A nanobody against the cyclin-dependent kinases regulatory subunit

The starting design was a nanobody that sat across two loops and a helical patch of its target, the cyclin-dependent kinases regulatory subunit. All structures were generated by a model, and the effects on binding were predicted from them rather than measured.

Target sequence: MSRQPRLLSSSERARLEEFQEAIHYSTRYSDDTFEYRHVMLPKNMLKAIPRDYFNSETGTLRILLEEEWRGLGITQSLGWEHYETHAPEPHILLFKRNK

Starting nanobody: EVQLLESGGGEVQPGGSLRLSCAASGFTFSISAMSWYRQAPGKQREWVSTINAADIDFYAESVKGRFTISRDNAKNTLYLQMSSLRAEDTAVYYCAARGYIRVGGRLYKLPGGRYWGQGTLVTVKP

This is the structural model for those sequences.
């Protein structure tokens, strides 16, 4: 069963472009099964992200599909999957990938 | 110990305004998402609004454009500015938090999930 991505409009992408150079990518770490990394968005970038990318009641980003997080401007190789939100730091996205 | 104390409720005419406050203690306020909920007589408690740690605000559709959530991290206080009040807004309003504590650079989720205040009554006269 596949989910349908909510793609950004041209105006939505334009508002996000000023933040692209400020996106921070962590080093990688791993366990027996997966590689992991986190990506930190500038906090002001969150204000430009459409509200329907969030769970409104919790205030956290929902789990984003690859097309959605690439649309935000996150650039990383193939295979990464957004798997968890970090509620105290809503600007941090947690990614995992098969080793 | 987590404490949430709501205030600012009262009676108001339709179209009127009220400002609710919630004084918070016992957790690290600035990194916790804070919410307002309400419960009308005979109804289930419903979500009203949330503000996250990055100060992004969210609203239930029934209150959008009329209510504004805000927070003051220096005072550990959550606010709800209510305007254009209607009879259906009559309810007990509750402050809620999912509490975190920062110790030595680490974040710990407090047990018990979400914490609630005792509520403050808002009555919009018919």
């Amino acid at each position: 069963m596949s989910r349908q991505p909510r793609l950004l409009s041209s105006s939505e992408r334009a508002r996000l472009e000023e933040f692209q150079e400020a996106i921070h990518y962590s080093t990688r770490y791993s366990d027996d099964t997966f590689e992991y990394r986190h990506v930190m968005l500038p906090k002001n970038m969150l204000k430009a992200i459409p509200r329907d990318y969030f769970n409104s009641e919790t205030g956290t980003l929902r789990i984003l599909l690859e097309e959605e997080w690439r649309g935000l401007g996150i650039t990383q190789s193939l295979g990464w999957e957004h798997y968890e939100t970090h509620a105290p730091e809503p600007h941090i996205l947690l990614f995992k990938r098969n080793k | 110990e987590v404490q949430l104390l709501e205030s600012g409720g009262g009676e108001v005419q339709p179209g009127g305004s009220l400002r609710l406050s919630c004084a918070a203690s016992g957790f690290t306020f600035s990194i916790s998402a804070m919410s307002w909920y309400r419960q009308a007589p005979g109804k289930q408690r419903e979500w009203v609004s949330t503000i996250n740690a990055a100060d992004i605000d969210f609203y239930a559709e029934s209150v959008k454009g009329r209510f504004t959530i805000s927070r003051d991290n220096a005072k550990n206080t959550l606010y709800l500015q209510m305007s254009s009040l209607r009879a259906e807004d009559t309810a007990v309003y509750y402050c809620a938090a999912r509490g975190y504590i920062r110790v030595g650079g680490r974040l710990y989720k407090l047990p018990g999930g979400r914490y609630w205040g005792q509520g403050t009554l808002v009555t919009v006269k018919p």

Numbering is sequential along each chain, not by an antibody scheme. The nanobody's Tyr37, Trp47, Thr50 and Arg114 gathered around target Glu57, while its Asn52 held the same loop at Gly59. CDR2 residues Ile56, Asp57 and Phe58 met the surface around target Arg51, and CDR3 residues Tyr100 and Leu107 rested on target Pro88 in the second loop. Each mutant was compared with the template, the best design up to that point.

The first mutant, L107Y, replaced a CDR3 leucine that touched only target Pro88. The modelled interaction got stronger, and this became the template. Tyrosine reached target His86 and Glu89 as well, and binder Ile31 and Ala53 settled against that loop, although Ile56 left target Phe54. The broad ring probably covered the loop better.

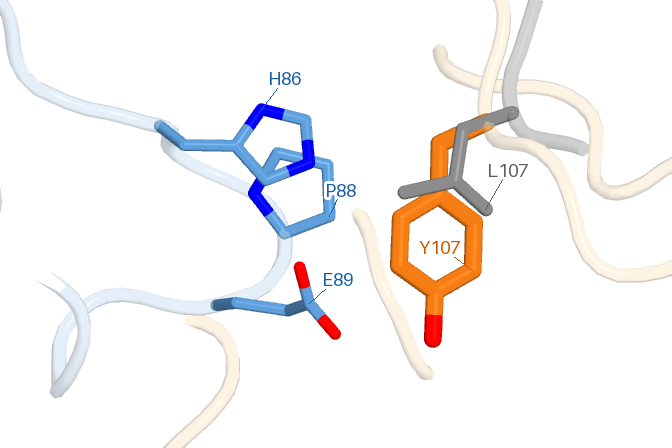
L107Y beside target His86, Pro88 and Glu89, with the old side chain gray, the new one orange and target residues blue. Each close-up shows one of several predicted models, with close polar atoms joined by dashes; the discussion ignores those that don't recur across predictions.

Y100R put arginine in place of the CDR3 tyrosine lying on target Ala87 and Pro88. It came out behind in the prediction. Arginine hydrogen-bonded to the backbone of both residues, but binder Ile31 and Ala53 lost their packing on the loop. The polar bonds apparently did not repay the lost nonpolar fit.

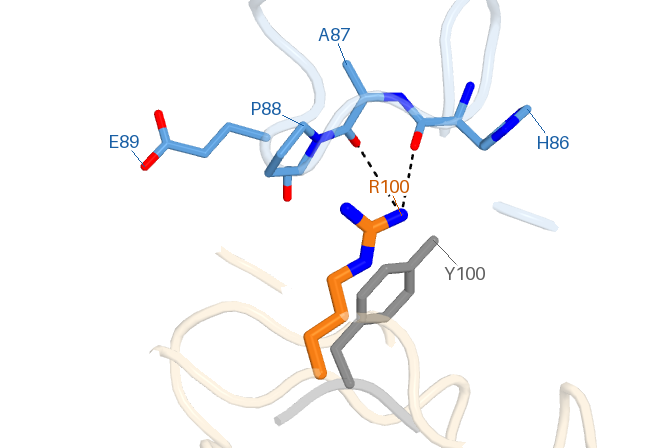
Y100R against the target loop from His86 to Glu89.

N52K changed a CDR2 asparagine that bonded to the backbone of target Gly59 and also touched Pro90. The predicted loss was large. The mutant could not be placed reliably, so its contacts were unknown, but a long, charged lysine plausibly did not fit where a short amide had met the backbone.

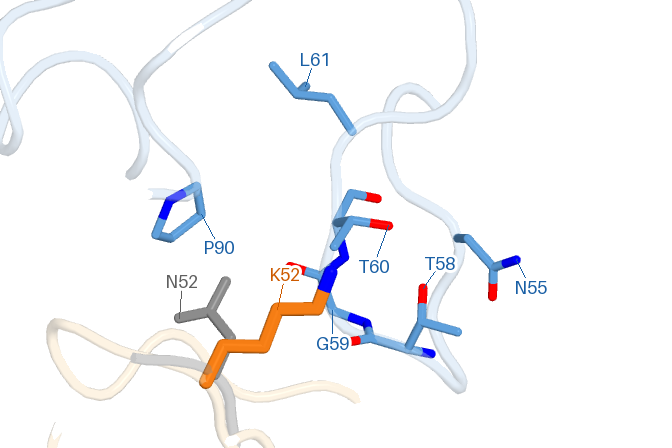
N52K laid onto the template's pose, near target Thr58, Gly59 and Pro90.

R98T shortened a CDR3 arginine that had no consistent contact with the target. Predicted affinity stayed about level, and the template was retained. Threonine touched target Thr58, a contact that seemed to add little.

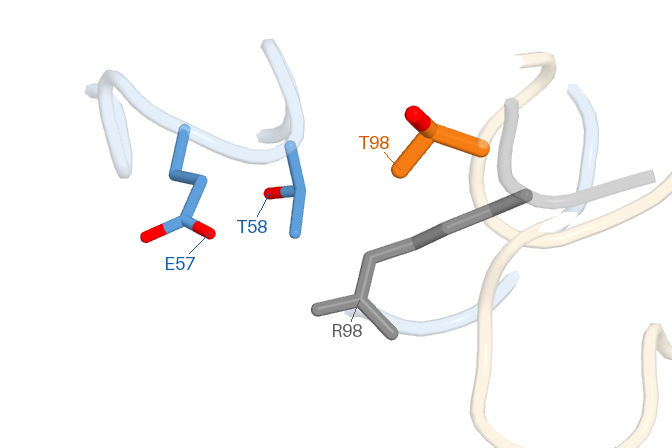
R98T near target Glu57 and Thr58.

One mutant combined A53W, at a CDR2 alanine against target Pro88 and Pro90, with Y107K, at the tyrosine covering target His86, Pro88 and Glu89. The pair was expected to hurt. Tryptophan reached target Lys43, Pro90 and His91 but left Pro88, while lysine gave up His86. Poorer coverage of the loop may have been responsible, though neither edit could be blamed alone.

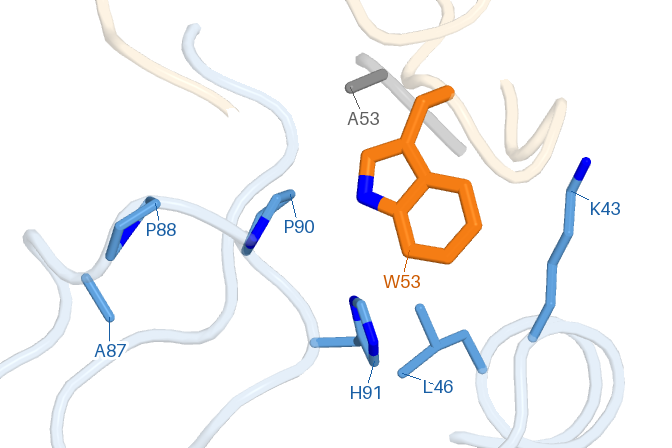
A53W among target Lys43, Pro88, Pro90 and His91.

D57S removed the CDR2 carboxylate that formed a salt bridge with target Arg51. The prediction hardly moved. Serine kept the backbone hydrogen bond to Arg51, suggesting that the charge pair was dispensable, as salt bridges competing with water often are.

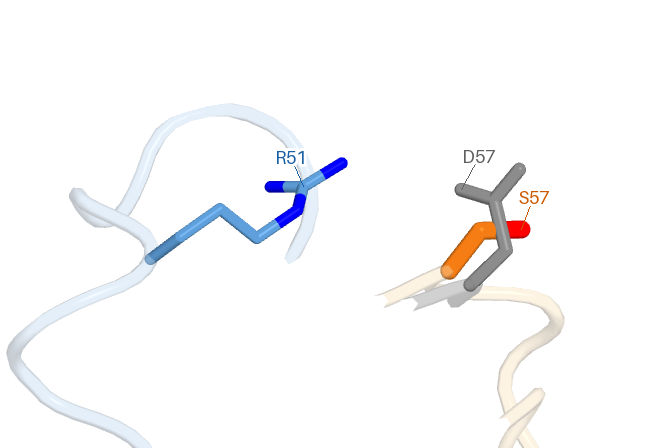
D57S next to target Arg51.

I56V trimmed one carbon from a CDR2 isoleucine resting on target Leu46 and Arg51. Predicted affinity increased, and the edit joined L107Y in the template. Valine touched the same two residues, so the contacts did not explain the gain.

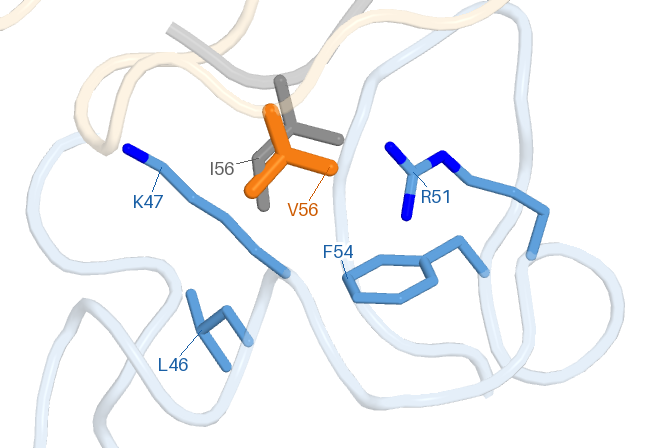
I56V facing target Leu46, Lys47, Arg51 and Phe54.

Y107L restored the original leucine where tyrosine spanned target His86, Pro88 and Glu89. The modelled interaction got much weaker. Leucine held only Pro88, and binder Ile31 and Ala53 lost their contacts with the loop, although Val56 gained target Lys47. The tyrosine probably helped seat its neighbors as well as making its own contacts.

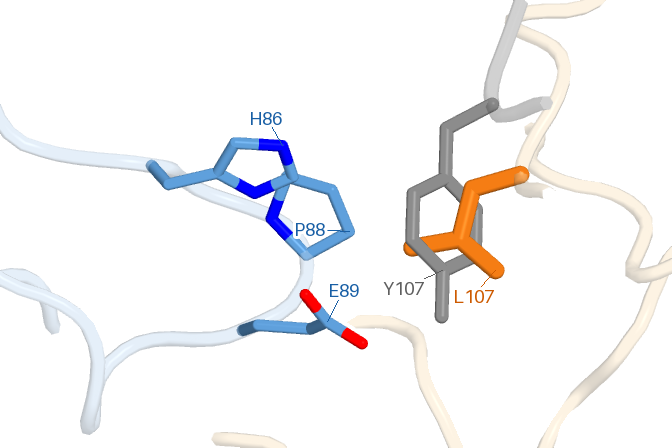
Y107L beside target His86, Pro88 and Glu89.

A33V enlarged a CDR1 alanine that only grazed target Thr58. It came out about even in the prediction and was not kept. Valine brushed target Thr58 and Ala87, apparently too lightly to matter.

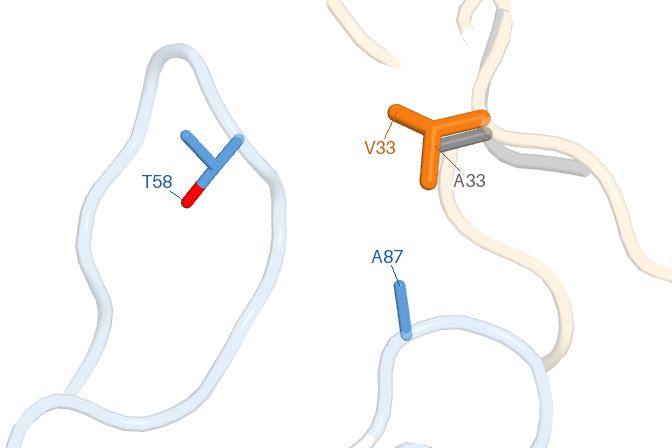
A33V near target Thr58 and Ala87.

V56E and F58Q were made together in CDR2, where valine lay on target Leu46 and Arg51, and phenylalanine on target Arg51, Phe54, Ser56 and Gly59. Predicted affinity decreased sharply, and no dependable arrangement of the complex emerged. Two polar side chains likely suited this partly hydrophobic patch poorly, but their effects could not be separated.

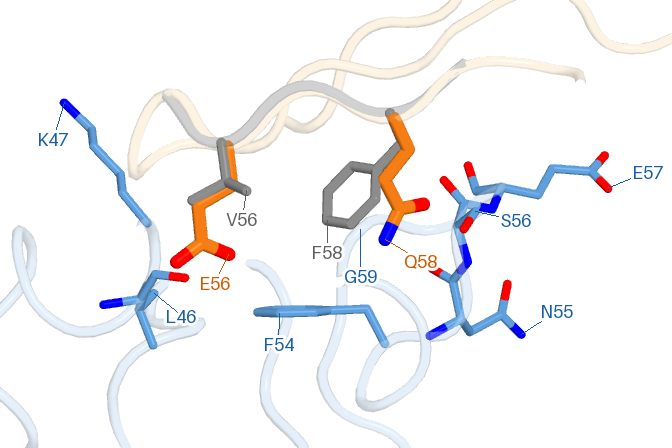
V56E and F58Q laid onto the template's pose, near target Leu46, Phe54, Ser56 and Gly59.

Another mutant paired Y107L, at the tyrosine on the target's Pro88 loop, with R114K, at the CDR3 arginine salt-bridged to target Glu57. It fell far behind in the prediction. Lysine scarcely reached Glu57, leucine kept only Pro88, and binder Ile31 and Ala53 again lost their packing. Since Y107L alone had caused a large predicted loss, the cost of R114K was unclear.

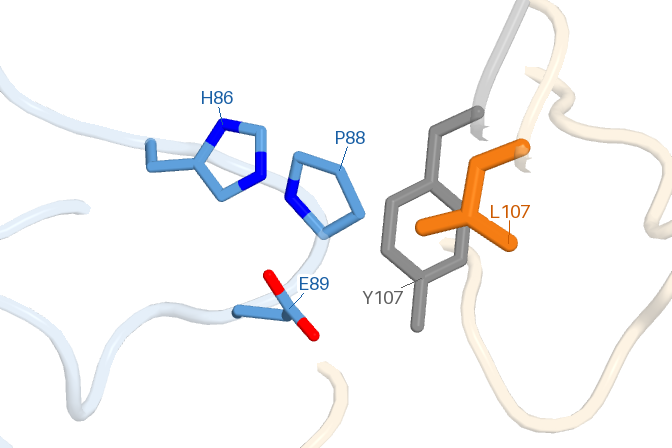
The Y107L edit of this pair, with target His86, Pro88 and Glu89.

Y100V exchanged the ring on target Ala87 and Pro88 for a small branched side chain. The result was a predicted loss. Valine retained only Pro88 and was probably too short to replace the ring, even though binder Tyr107 gained a hydrogen bond to target Glu89.

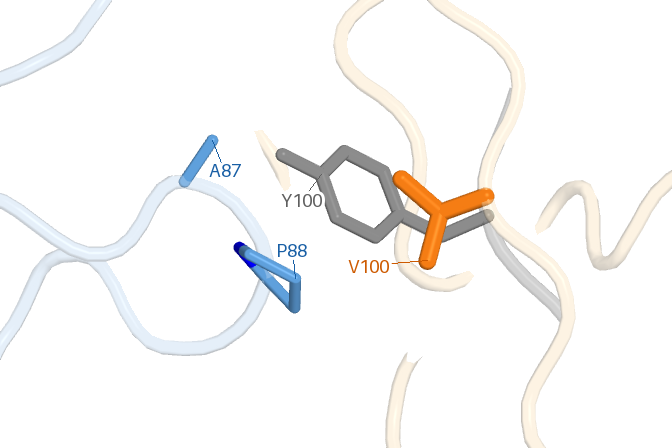
Y100V beside target Ala87 and Pro88.

A33V, at the alanine skimming target Thr58, was next combined with Y107L, at the tyrosine over target His86, Pro88 and Glu89. The modelled interaction weakened. Valine lightly met Thr58 and Ala87, while leucine lost His86 but kept Pro88 and Glu89. Binder Ile31 and Ala53 stayed in contact, which may explain why the predicted loss was milder than with Y107L alone.

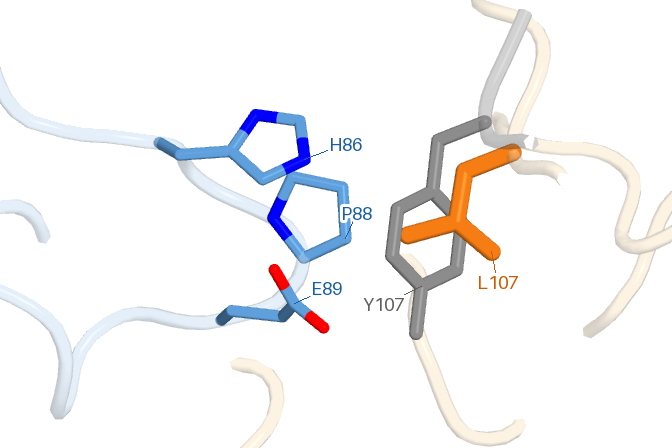
Y107L in the mutant also carrying A33V, with target His86, Pro88 and Glu89.

T50H replaced the CDR2 threonine that lay against target Glu57 and bonded to its backbone. This was expected to hurt badly. Histidine made only glancing contact with target Thr58 and Gly59, and binder Tyr37 and Arg114 both lost hold of Glu57. The ring likely crowded the glutamate away from its partners.

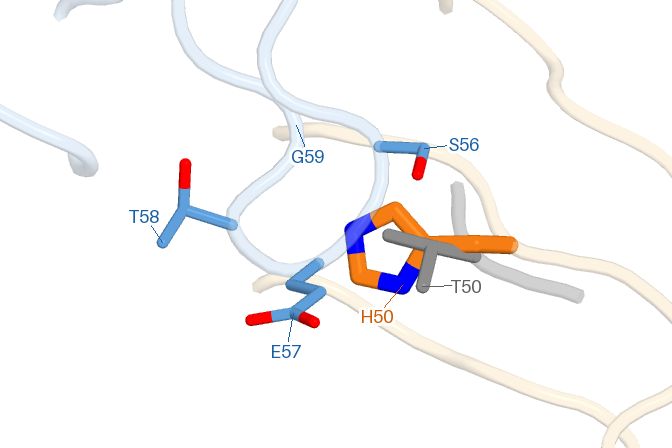
T50H at the target loop from Ser56 to Gly59.

Y100T placed a small polar residue where tyrosine covered target Ala87 and Pro88. Predicted affinity decreased. Threonine hardly met either, binder Ala53 left Pro88, and binder Tyr107 lost target His86 and Glu89. The ring at position 100 thus seemed to support the packing around it.

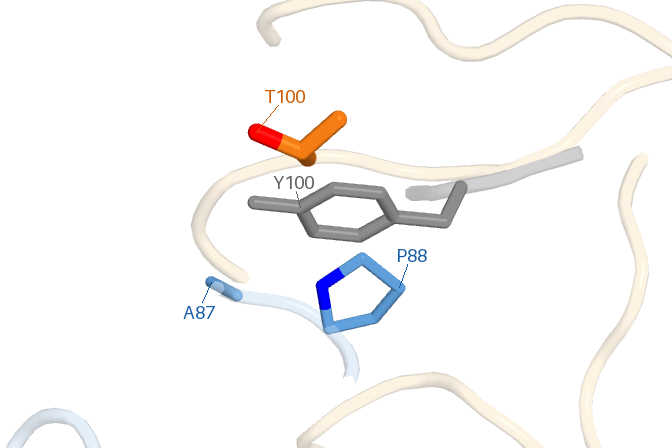
Y100T with target Ala87 and Pro88, the template laid onto the mutant's pose.

A53T and R98I came together, changing the alanine on target Pro88 and Pro90 and the arginine that lacked a stable partner. The mutant came out ahead in the prediction and became the template. Thr53 hydrogen-bonded to the Pro88 backbone, while Ile98 made no lasting contact. Binder Val56 gained target Lys47, Ile31 loosened from Pro88, and Arg114 lost its salt bridge. The new bond was a plausible cause, but neither edit was tried alone.

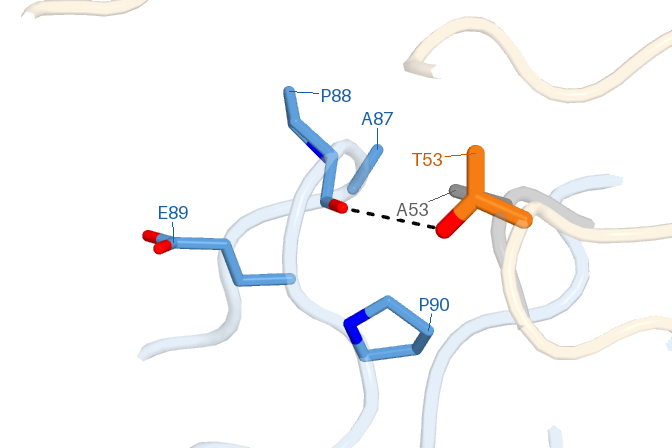
A53T against the target loop from Ala87 to Pro90.

T50Y put a large aromatic residue in place of the threonine bonded to the backbone of target Glu57. A large predicted loss followed. Tyrosine touched target Glu57, Thr58 and Gly59 and bonded to the Thr58 backbone, but binder Tyr37 lost Glu57 and binder Trp47 lost target Ser56. As with histidine, added bulk appeared to disrupt the framework's hold on this loop.

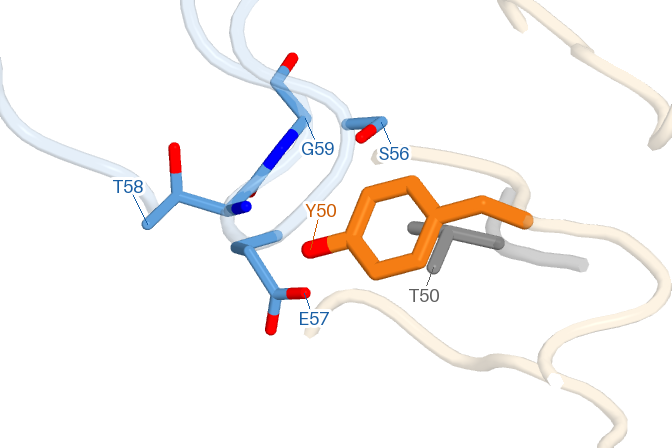
T50Y with target Ser56, Glu57, Thr58 and Gly59.

I31T and Y100W altered a CDR1 isoleucine that now just brushed target Pro88 and the tyrosine on target Ala87 and Pro88. The modelled interaction got weaker. Thr31 had no regular contact, while tryptophan added packing and a backbone hydrogen bond at target His86. Contacts appeared elsewhere too, including the Arg114 salt bridge, but binder Thr53 lost its bond and Tyr107 left target Glu89. Those losses may have outweighed the gains, with either edit responsible.

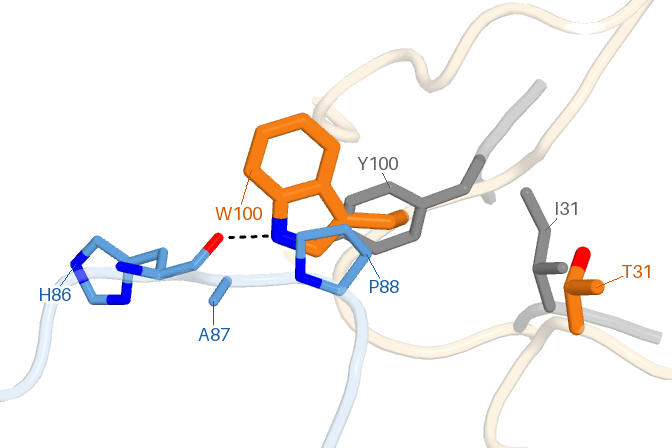
Y100W and I31T near target His86, Ala87 and Pro88.

T53V swapped hydroxyl for methyl on the threonine that bonded to the backbone of target Pro88. Predicted affinity dropped steeply. Valine lay against target Pro88 and Pro90 but formed no hydrogen bond. Because the two side chains are nearly the same size, the hydroxyl was probably what mattered.

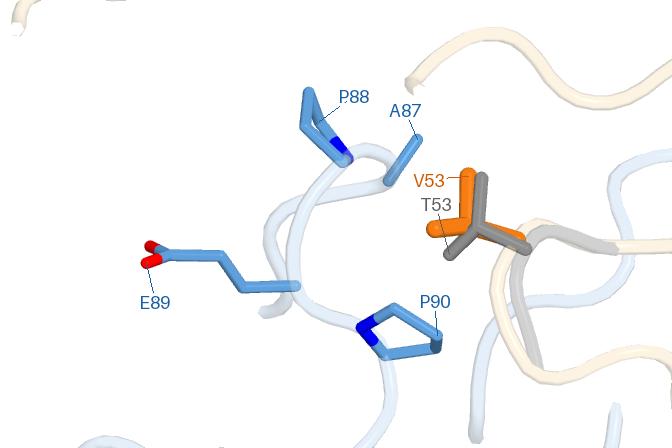
T53V with target Ala87, Pro88, Glu89 and Pro90.

The best design overall carried A53T, I56V, R98I and L107Y. It came out far ahead of the start in the prediction, with a confidently modelled interface.

Final nanobody: EVQLLESGGGEVQPGGSLRLSCAASGFTFSISAMSWYRQAPGKQREWVSTINTADVDFYAESVKGRFTISRDNAKNTLYLQMSSLRAEDTAVYYCAAIGYIRVGGRYYKLPGGRYWGQGTLVTVKP

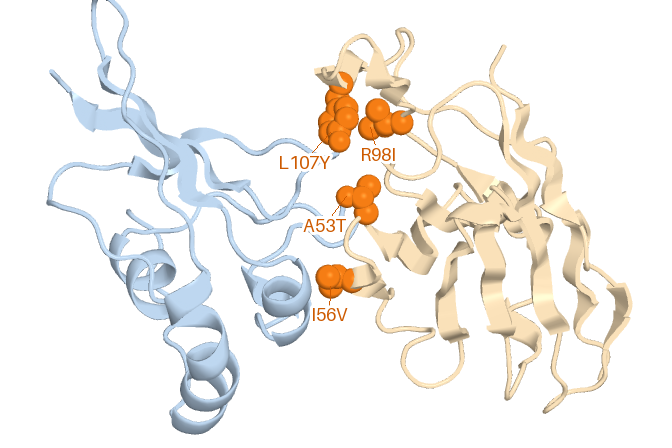
The final complex, with the target pale blue, the nanobody pale orange and side chains that differ from the start as orange spheres.

On the target's Pro88 loop, the predictions favored tyrosines at binder positions 100 and 107 for broad packing, and a threonine at 53 able to bond to the backbone. On the Glu57 loop, they favored keeping the binder's compact, polar Thr50 and Asn52, alongside framework Tyr37 and Trp47. The patch around target Leu46, Arg51 and Phe54 was best served by hydrophobic Val56 with aromatic Phe58. The salt bridges from binder Asp57 and Arg114 appeared less important, and single edits at 33 and 98 changed little. The predictions argued against rings at 50, lysine at 52, valine at 53, a polar pair at 56 and 58, and smaller or charged replacements for the tyrosines at 100 and 107.